How does a small protein hold on to a surface that is greasy in one patch and charged in the next? The target here is the photolyase/cryptochrome alpha/beta domain-containing protein from Acinetobacter. Its chosen site has a helical floor rich in nonpolar and aromatic residues (V161, W162, I164, F165), with basic K158, K168 and R172 among them. Around it lie loops carrying H22, an acidic run at D138 to D140, and the aromatic stretch F142 to F144. Nonpolar side chains suit the floor, acids suit the basic positions, and the loops offer polar partners. The structures and the outcomes below are all computed; nothing has been measured.

Target sequence: MLSSARFGVCMRFGLILGDQLHHQLATLKVLDRTKDVILMAEVFEEATYVTHHPQKIALIFSAMRHFAKQLKAEGWRVRYHVFQSDSPIRTQLDFVQVQQQRLSAKELVITHCGEYRLQQQIENHWSQQLQLPVQCLDDDRFFFVAQFSSDNGPVDTKCYVWNIFIEKCVSRLAI

The binder is a 65-residue minibinder in which two helices, joined by a short loop, both face the target.

Starting binder sequence: QSFMEELREIEREMEEEMFRILREFRKENGLDEKEFERLKRRFKHQRKTMRFILKALMEDEEENQ

In silico complex, binder last:
């Protein structure tokens, strides 16, 4: 037996990553904007990378802020972490853990990301680390077993295309 | 070239470059037509995100200029 008060207990998280900024994202199709909460975090993933790629990071964070603003205007509840160099929130997982302690969602929904190593962590470890069911939408795993060895550096075709795009934006636009 | 013209050029060039990369990936991995269509579909969302980023840059430029 469920009452209207229990809809808050059935709330789900949807995590949206910086390479997933579009309104037809599977996560947004599955979730209910009147009940569920979108999570987005500007995280410090590559500390040695920041000094060499500040323009790339600024580009992605700016786009994420634009997308979050659009989602809020459409009635989505968005919890957004702004990048802070001295923050204890270093990863997407850190941010979700903090939000789970505050809001106690029933499930985390995420669209399959293009980064192989992160996707493996999400699928294999996050449910235990969060003590929260994790649902991965869309199946991108077929192409992560490309002939490039994992020992030879980045072999994820989506990451490769993404990096070319970001570099082209930075170099051509002088930003 | 204006900032807006550069943005449109980046979009066109990236679309062309992305499919060139996907065709090379298909060749290197021996993907049949069905597998290649699935590969292309998995890049649909990334393409939309790239367009969103370019649109966001346009909006920022218009607001600041």
């Amino acid at each position: 037996m469920l009452s209207s008060a229990r809809f808050g207990v059935c709330m789900r998280f949807g995590l949206i990553l910086g390479d997933q900024l579009h309104h037809q994202l599977a996560t947004l199709k599955v979730l209910d904007r009147t009940k569920d909460v979108i999570l987005m975090a500007e995280v410090f993933e590559e500390a040695t990378y920041v000094t060499h790629h500040p323009q790339k990071i600024a580009l992605i964070f700016s786009a994420m802020r634009h997308f979050a603003k659009q989602l809020k205007a459409e009635g989505w509840r968005v919890r957004y972490h702004v990048f802070q160099s001295d923050s204890p929130i270093r990863t997407q997982l850190d941010f979700v853990q903090v939000q789970q302690q505050r809001l106690s969602a029933k499930e985390l929904v995420i669209t399959h990301c293009g980064e192989y190593r992160l996707q493996q962590q999400i699928e294999n470890h996050w449910s235990q680390q969060l003590q929260l069911p994790v649902q991965c939408l869309d199946d991108d795993r077929f192409f992560f077993v490309a002939q490039f060895s994992s020992d030879n550096g980045p072999v994820d075709t989506k990451c490769y295309v993404w990096n070319i795009f970001i570099e082209k934006c930075v170099s051509r636009l002088a930003i | 070239q204006s900032f807006m013209e550069e943005l449109r050029e980046i979009e066109r060039e990236m679309e062309e470059e992305m499919f060139r990369i996907l065709r090379e990936f298909r060749k290197e991995n021996g993907l049949d037509e069905k597998e290649f269509e699935r590969l292309k579909r998995r890049f649909k969302h990334q393409r939309k995100t790239m367009r969103f980023i370019l649109k966001a840059l346009m909006e920022d430029e218009e607001e600041n200029q």

The first variant carries L7->A and E28->A, both on the binder's first helix. L7 rests on the target's L173, while E28 has no lasting partner. By prediction, this variant underperforms the working design, which stays as it was. Neither alanine can be placed with confidence. Alanine offers less nonpolar surface than leucine, which may weaken the L173 contact, but the paired swaps can't be separated.

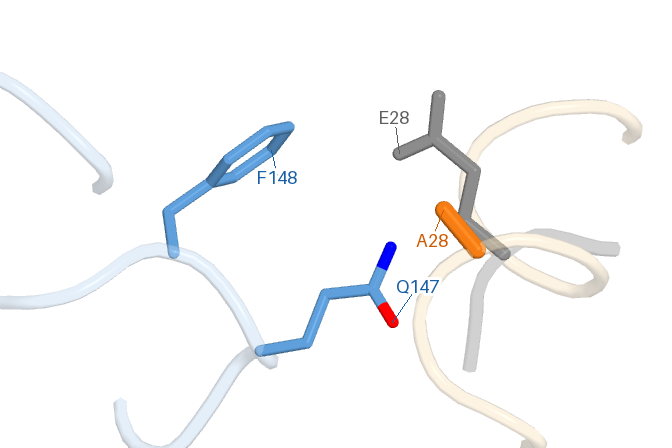
E28->A on the binder, laid onto the earlier pose near the target's Q147 and F148, with the old side chain gray, the new one orange and the target's residues blue. These views use one predicted model apiece and draw its polar contacts as dashes; the description keeps to bonds found in a majority of the models.

The next variant has one swap, F43->H, on the second helix, where F43 lies against the target's T157 and K158. The swap is predicted to destabilize the complex with the target, so F43 remains. No dependable position emerges for H43. A likely reason is that histidine is more polar than phenylalanine and gives up some of its greasy contact.

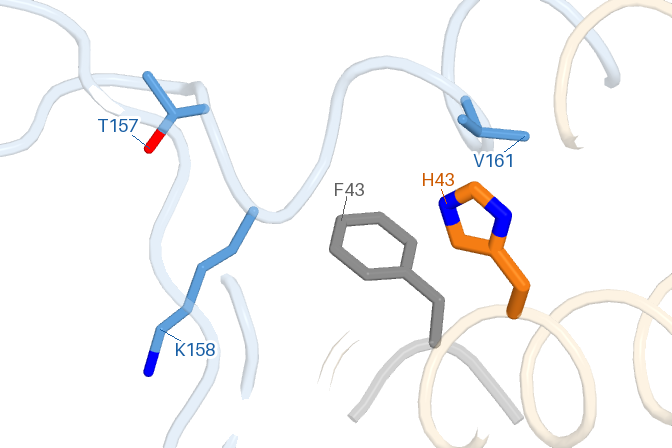
F43->H on the binder, near the target's T157, K158 and V161.

At the same position, F43->E replaces the ring with an acid, again where F43 touches T157 and K158. With the swap in place, the predicted affinity for the target falls, and F43 is kept once more. The model gives E43 no trustworthy placement. An acid near K158 looks sensible on charge alone, but the possible attraction apparently doesn't repay the lost nonpolar surface.

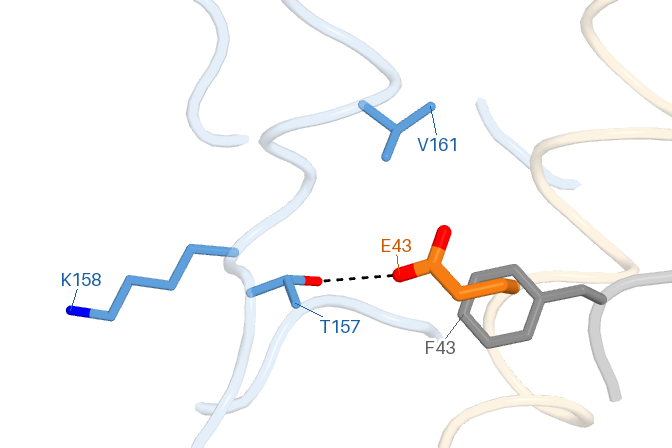
F43->E on the binder, near the target's T157, K158 and V161.

Two acids come next on the second helix: I53->E and D60->E. I53 sits among the target's L59, A63, W162 and F165; D60 hydrogen-bonds to H66. This variant is predicted to do worse than the working design and isn't carried forward. Neither glutamate has a reliable pose. Putting a charge in I53's nonpolar pocket is the likelier fault, though D60->E may contribute.

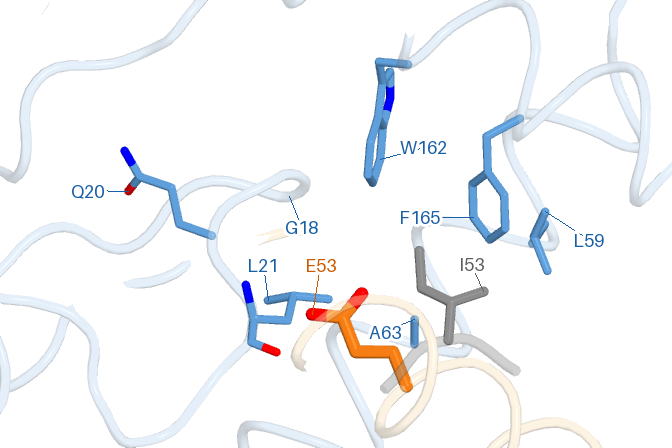
I53->E on the binder, laid onto the earlier pose near the target's L59, A63, W162 and F165.

T49->I and A56->L both add nonpolar bulk to the second helix. The side chain of T49 hydrogen-bonds to the backbone of the target's D19 and L21 and also touches W162; A56 touches H66. The pair is predicted to destabilize the complex, and the working design stands. The new side chains have no clear placement. Isoleucine can't make threonine's side-chain hydrogen bonds, which may matter here, but A56->L remains a possible contributor.

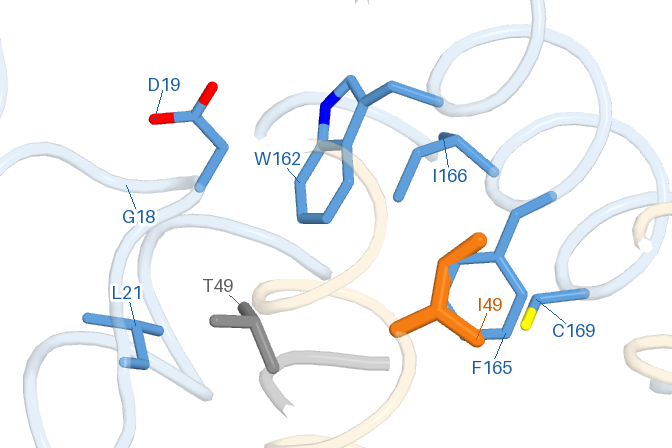
T49->I on the binder, laid onto the earlier pose near the target's D19, L21 and W162.

K48->M removes a charge from the second helix. K48 touches the target's H22 and hydrogen-bonds to Q24. With this swap, predicted affinity rises by a large margin, and M48 joins the working design. M48 lies against both H22 and Q24, so contact survives the loss of the hydrogen bond. Perhaps an uncharged, flexible side chain costs less to bury here than lysine does.

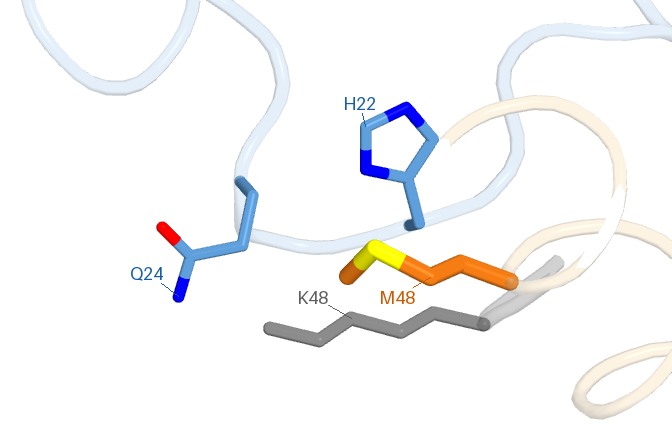
K48->M on the binder, against the target's H22 and Q24.

M14->I, on the first helix, is paired with E35->G, near the start of the second. M14 spans the target's V161, I164, F165 and K168; E35 touches nothing steadily. The variant is predicted to outperform the working design and replaces it. I14 keeps I164, F165 and K168 but gives up V161, while G35 remains without a partner. Isoleucine preserves the nonpolar character of the position, but the contacts don't show which swap helps.

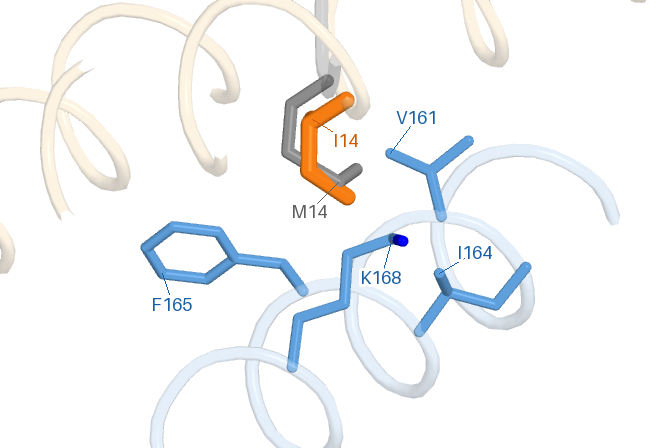
M14->I on the binder, near the target's V161, I164, F165 and K168.

E6->D shortens an acid on the first helix, and H45->K places a positive charge on the second. E6 forms a salt bridge with the target's R172 and touches L173; H45 touches H22 and hydrogen-bonds to D139. Together the swaps are predicted to destabilize the complex strongly, and both are dropped. Neither new residue is placed reliably. Aspartate's shorter reach may weaken the link to R172, whereas lysine near D139 should be tolerable on charge, so the size of the loss isn't fully explained.

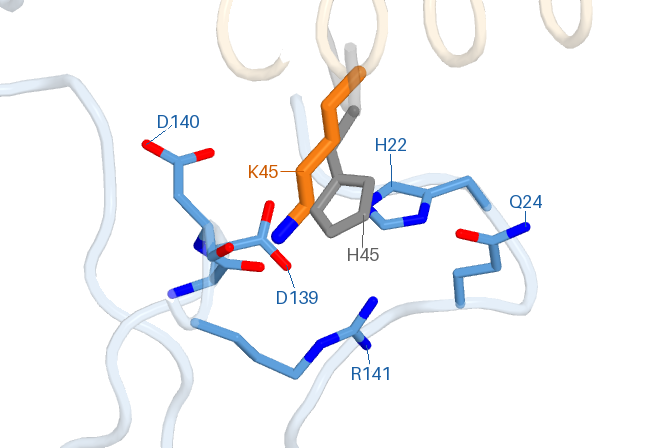
H45->K on the binder, laid onto the earlier pose near the target's H22 and D139.

Three swaps follow: E17->L on the first helix, L31->K in the loop and A56->S on the second helix. E17 hydrogen-bonds to the target's Y160, L31 touches F148, and A56 touches H66. Predicted affinity rises, and all three are carried forward. L17 now meets Y160, V161 and I164, K31 has no steady partner, and S56 still touches H66. Leucine suits nonpolar V161 and I164 better than an acid would, a plausible source of the gain, though the trio isn't separated.

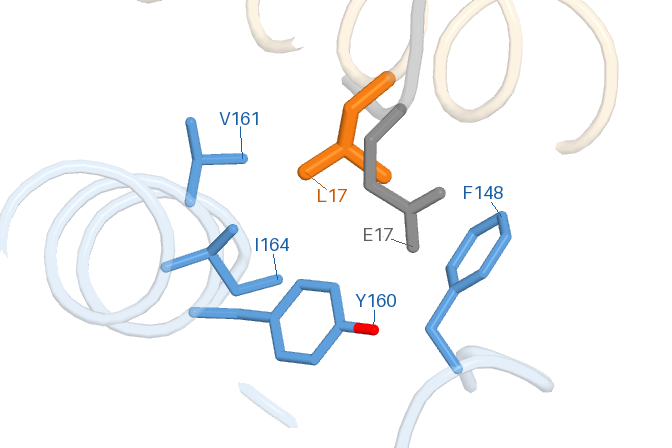
E17->L on the binder, near the target's F148, Y160, V161 and I164.

One turn of helix from L17's neighbor I14 sits M18, which rests on the target's V161; the swap is M18->I. By prediction the variant beats the working design, and I18 is kept. I18 touches V161 just as M18 did. Both side chains are nonpolar, and this unchanged contact doesn't explain the improvement. Nearby, F25 moves from F142 to F143 and V145, which may play a part.

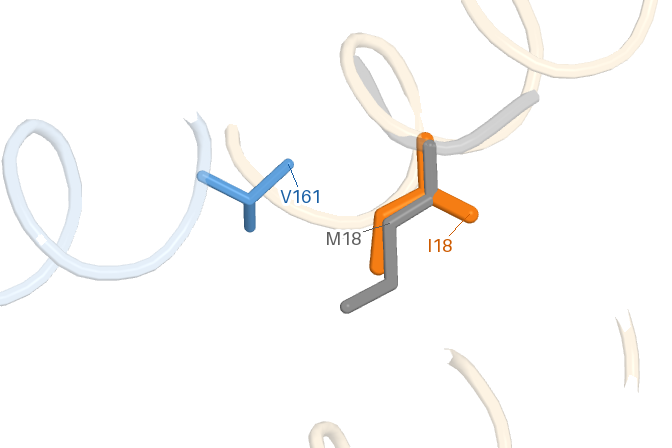
M18->I on the binder, against the target's V161.

The next variant combines E28->R on the first helix with Q46->A and L54->K on the second. E28 touches the target's V145, and its side chain hydrogen-bonds to the backbone of A146. Q46 does likewise with the backbone of K158, while also touching V161; L54 rests on F165. The combination is predicted to destabilize the complex severely, and none of it is kept. R28 only grazes Q147, A46 retains K158 alone, and K54 has no steady partner. Alanine can't replace glutamine's side-chain hydrogen bond, and lysine is a poor substitute for leucine beside F165; either could contribute.

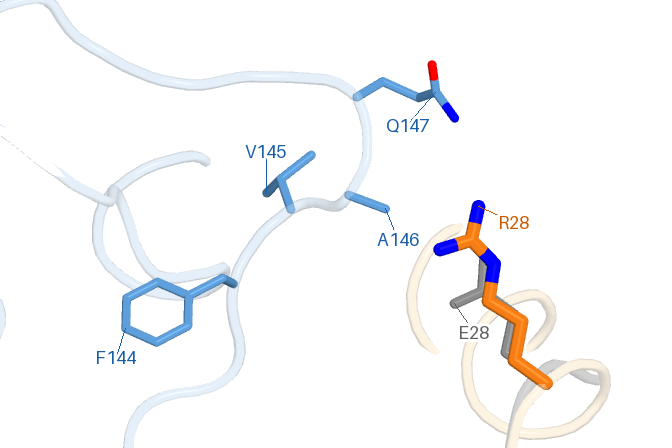
E28->R on the binder, near the target's F144, V145, A146 and Q147.

Q46->M, R47->L and L54->K all lie on the second helix. Q46 has the K158 and V161 contacts just described, R47 has no steady partner, and L54 lies on F165. Predicted affinity falls sharply, and the working design is unchanged. M46 touches K158, V161 and W162, but the hydrogen bond is gone; L47 and K54 find no lasting contact. More nonpolar contact at 46 evidently doesn't rescue this combination, and the lost hydrogen bond and the charge at 54 are both suspects.

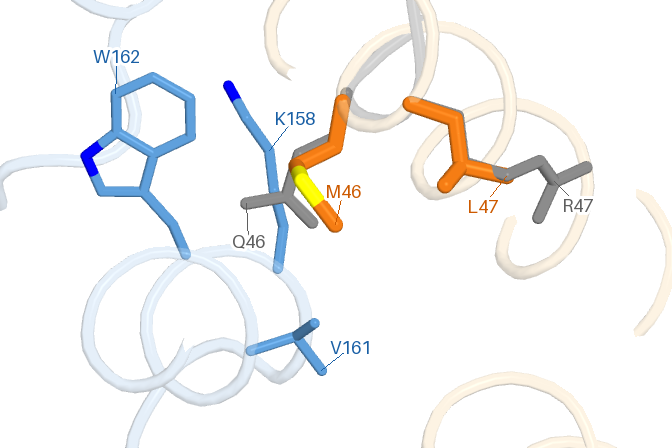
Q46->M and R47->L on the binder, near the target's K158, V161 and W162.

E24->D changes only side-chain length on the first helix, where E24 lies against the target's Q147 and F148. The variant is predicted to underperform the working design, so E24 stays. D24 keeps no steady contact, and L17, R20 and I21 also lose F148. Since the charge is the same, the shorter reach is the likely cause.

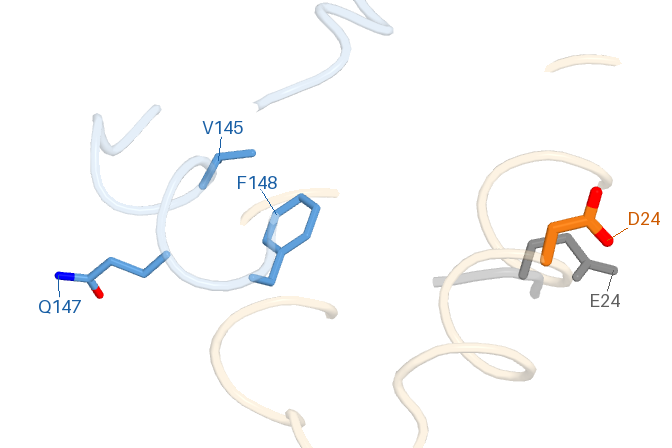
E24->D on the binder, near the target's V145, Q147 and F148.

F43->L and I53->V trim two nonpolar side chains on the second helix. F43 now touches the target's T157 and V161; I53 touches L59, W162 and F165. The pair is predicted to destabilize the complex by a wide margin and is set aside. V53 keeps all three contacts, while L43 has only a faint touch on V161. This points toward the loss of the aromatic ring at 43, without clearing the smaller valine.

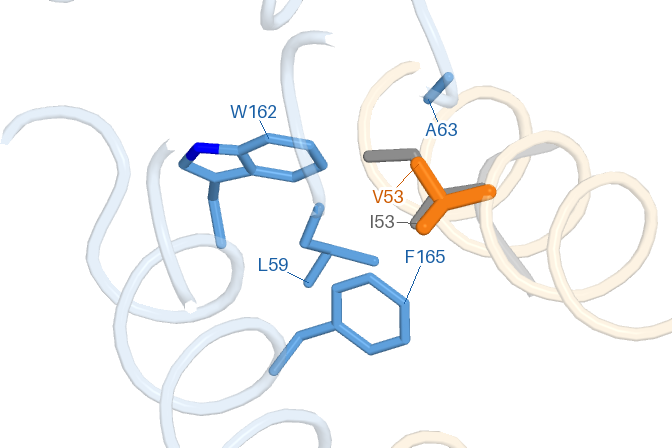
I53->V on the binder, near the target's L59, A63, W162 and F165.

L17->E restores the acid on the first helix, alongside F43->L on the second. L17 touches the target's F148, Y160, V161 and I164; F43 touches T157 and V161. Predicted affinity falls, and neither swap is kept. E17 holds only I164, and L43 has no steady contact. A charged side chain fits this nonpolar group poorly, but the loss at 43 may count as well.

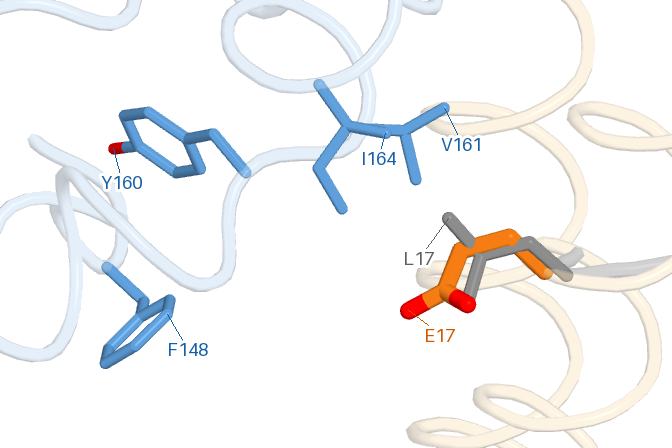
L17->E on the binder, near the target's F148, Y160, V161 and I164.

K27->R, late in the first helix, and K31->G, in the loop, involve residues with no steady target contact. Even so, the variant is predicted to do worse than the working design, which remains in place. R27 and G31 touch nothing either, while L17 and R20 lose F148 and E24 loses Q147. Glycine may make the loop more flexible, but the contacts don't establish a cause.

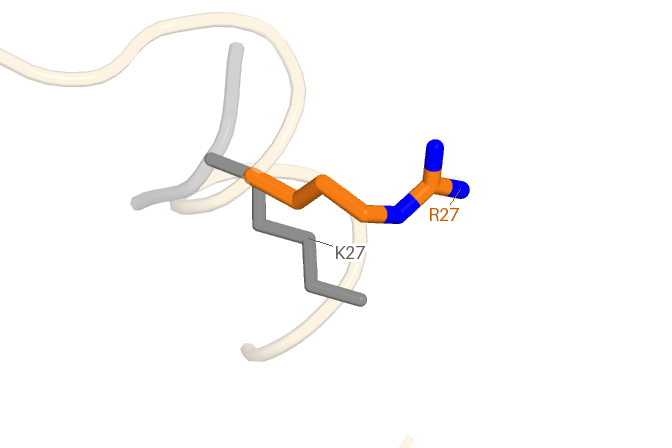
K27->R on the binder, with no target residue close enough to be drawn.

M50->I is a single swap on the second helix, where M50 reaches the target's V161 and F165. It is predicted to destabilize the complex greatly, and M50 is retained. I50 still touches F165 but loses V161. Isoleucine is nonpolar too, so the likely problem is its shorter reach.

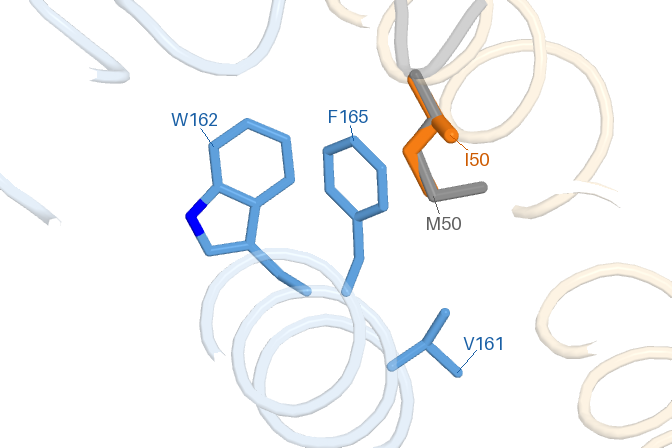
M50->I on the binder, near the target's V161, W162 and F165.

E28->R now appears alone on the first helix. E28 touches the target's V145, and its side chain hydrogen-bonds to the backbone of A146. Predicted affinity holds about steady, and the working design keeps E28. R28 lies against F144 instead, and new contacts between the second helix and H66 accompany losses around Q147 and F148. These exchanges may roughly cancel.

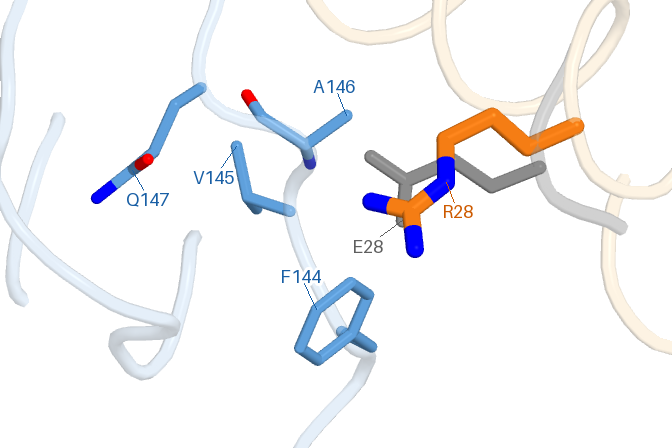
E28->R on the binder, near the target's F144, V145, A146 and Q147.

The last variant joins I10->Q on the first helix with T49->W and I53->F on the second. I10 touches the target's F165, K168, C169, R172 and L173. T49 touches D19, L21 and W162, and its side chain hydrogen-bonds to the backbone of L21; I53 meets L59, W162 and F165. By prediction the variant falls far short of the working design, and all three swaps are rejected. None of the new residues settles into a reliable position. Polar glutamine suits I10's largely nonpolar surroundings poorly, while tryptophan and phenylalanine add bulk; their shares can't be divided.

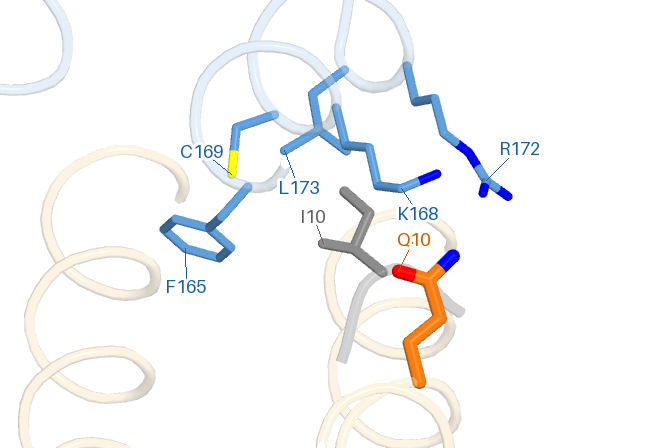
I10->Q on the binder, laid onto the earlier pose near the target's F165, K168, C169, R172 and L173.

The best design overall is therefore the one that took on M18->I, together with the swaps accepted before it. It is predicted to bind far better than the starting binder.

Final binder sequence: QSFMEELREIEREIEELIFRILREFRKENGKDEKGFERLKRRFKHQRMTMRFILKSLMEDEEENQ

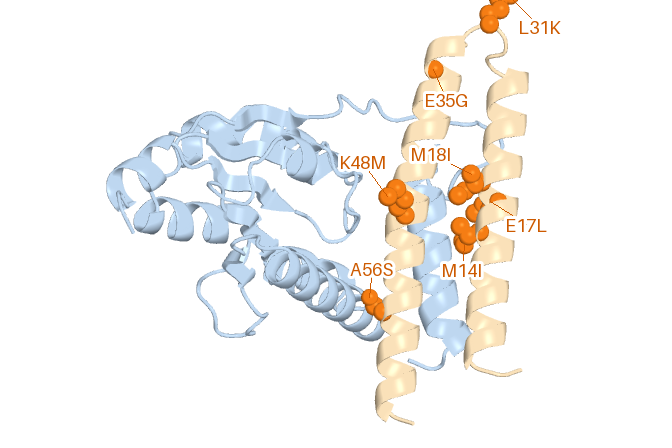
The whole final complex, with the target pale blue, the binder pale orange and the side chains that differ from the start shown as orange spheres.

What does this target want? The predictions favor a nonpolar stripe on the first helix: I10, I14, L17 and I18 against the floor from Y160 to L173. The evidence is cleanest for isoleucine at 18; at 10, 14 and 17 other swaps came along. Around the stripe, E6 and E13 pair with basic R172 and K168, and E24 needs its full length to reach Q147 and F148. Position 28 is more forgiving, since glutamate and arginine alone score as equals in prediction.

On the second helix, the predictions favor phenylalanine at 43, where histidine and glutamate each do worse alone, and leucine does worse in company. They favor methionine at 50, whose reach isoleucine lacks, and methionine at 48 over lysine. Isoleucine at 53, leucine at 54, glutamine at 46 and threonine at 49 also look worth keeping, the last two for side-chain hydrogen bonds to the target's backbone, though every test of these four included other swaps.

The things to avoid are charges facing the nonpolar floor, shortened side chains where reach matters, and extra greasy bulk in place of a hydrogen bond. Nor are residues without contacts automatically free to change: the paired swaps at 27 and 31 carry a predicted cost that the interface doesn't explain.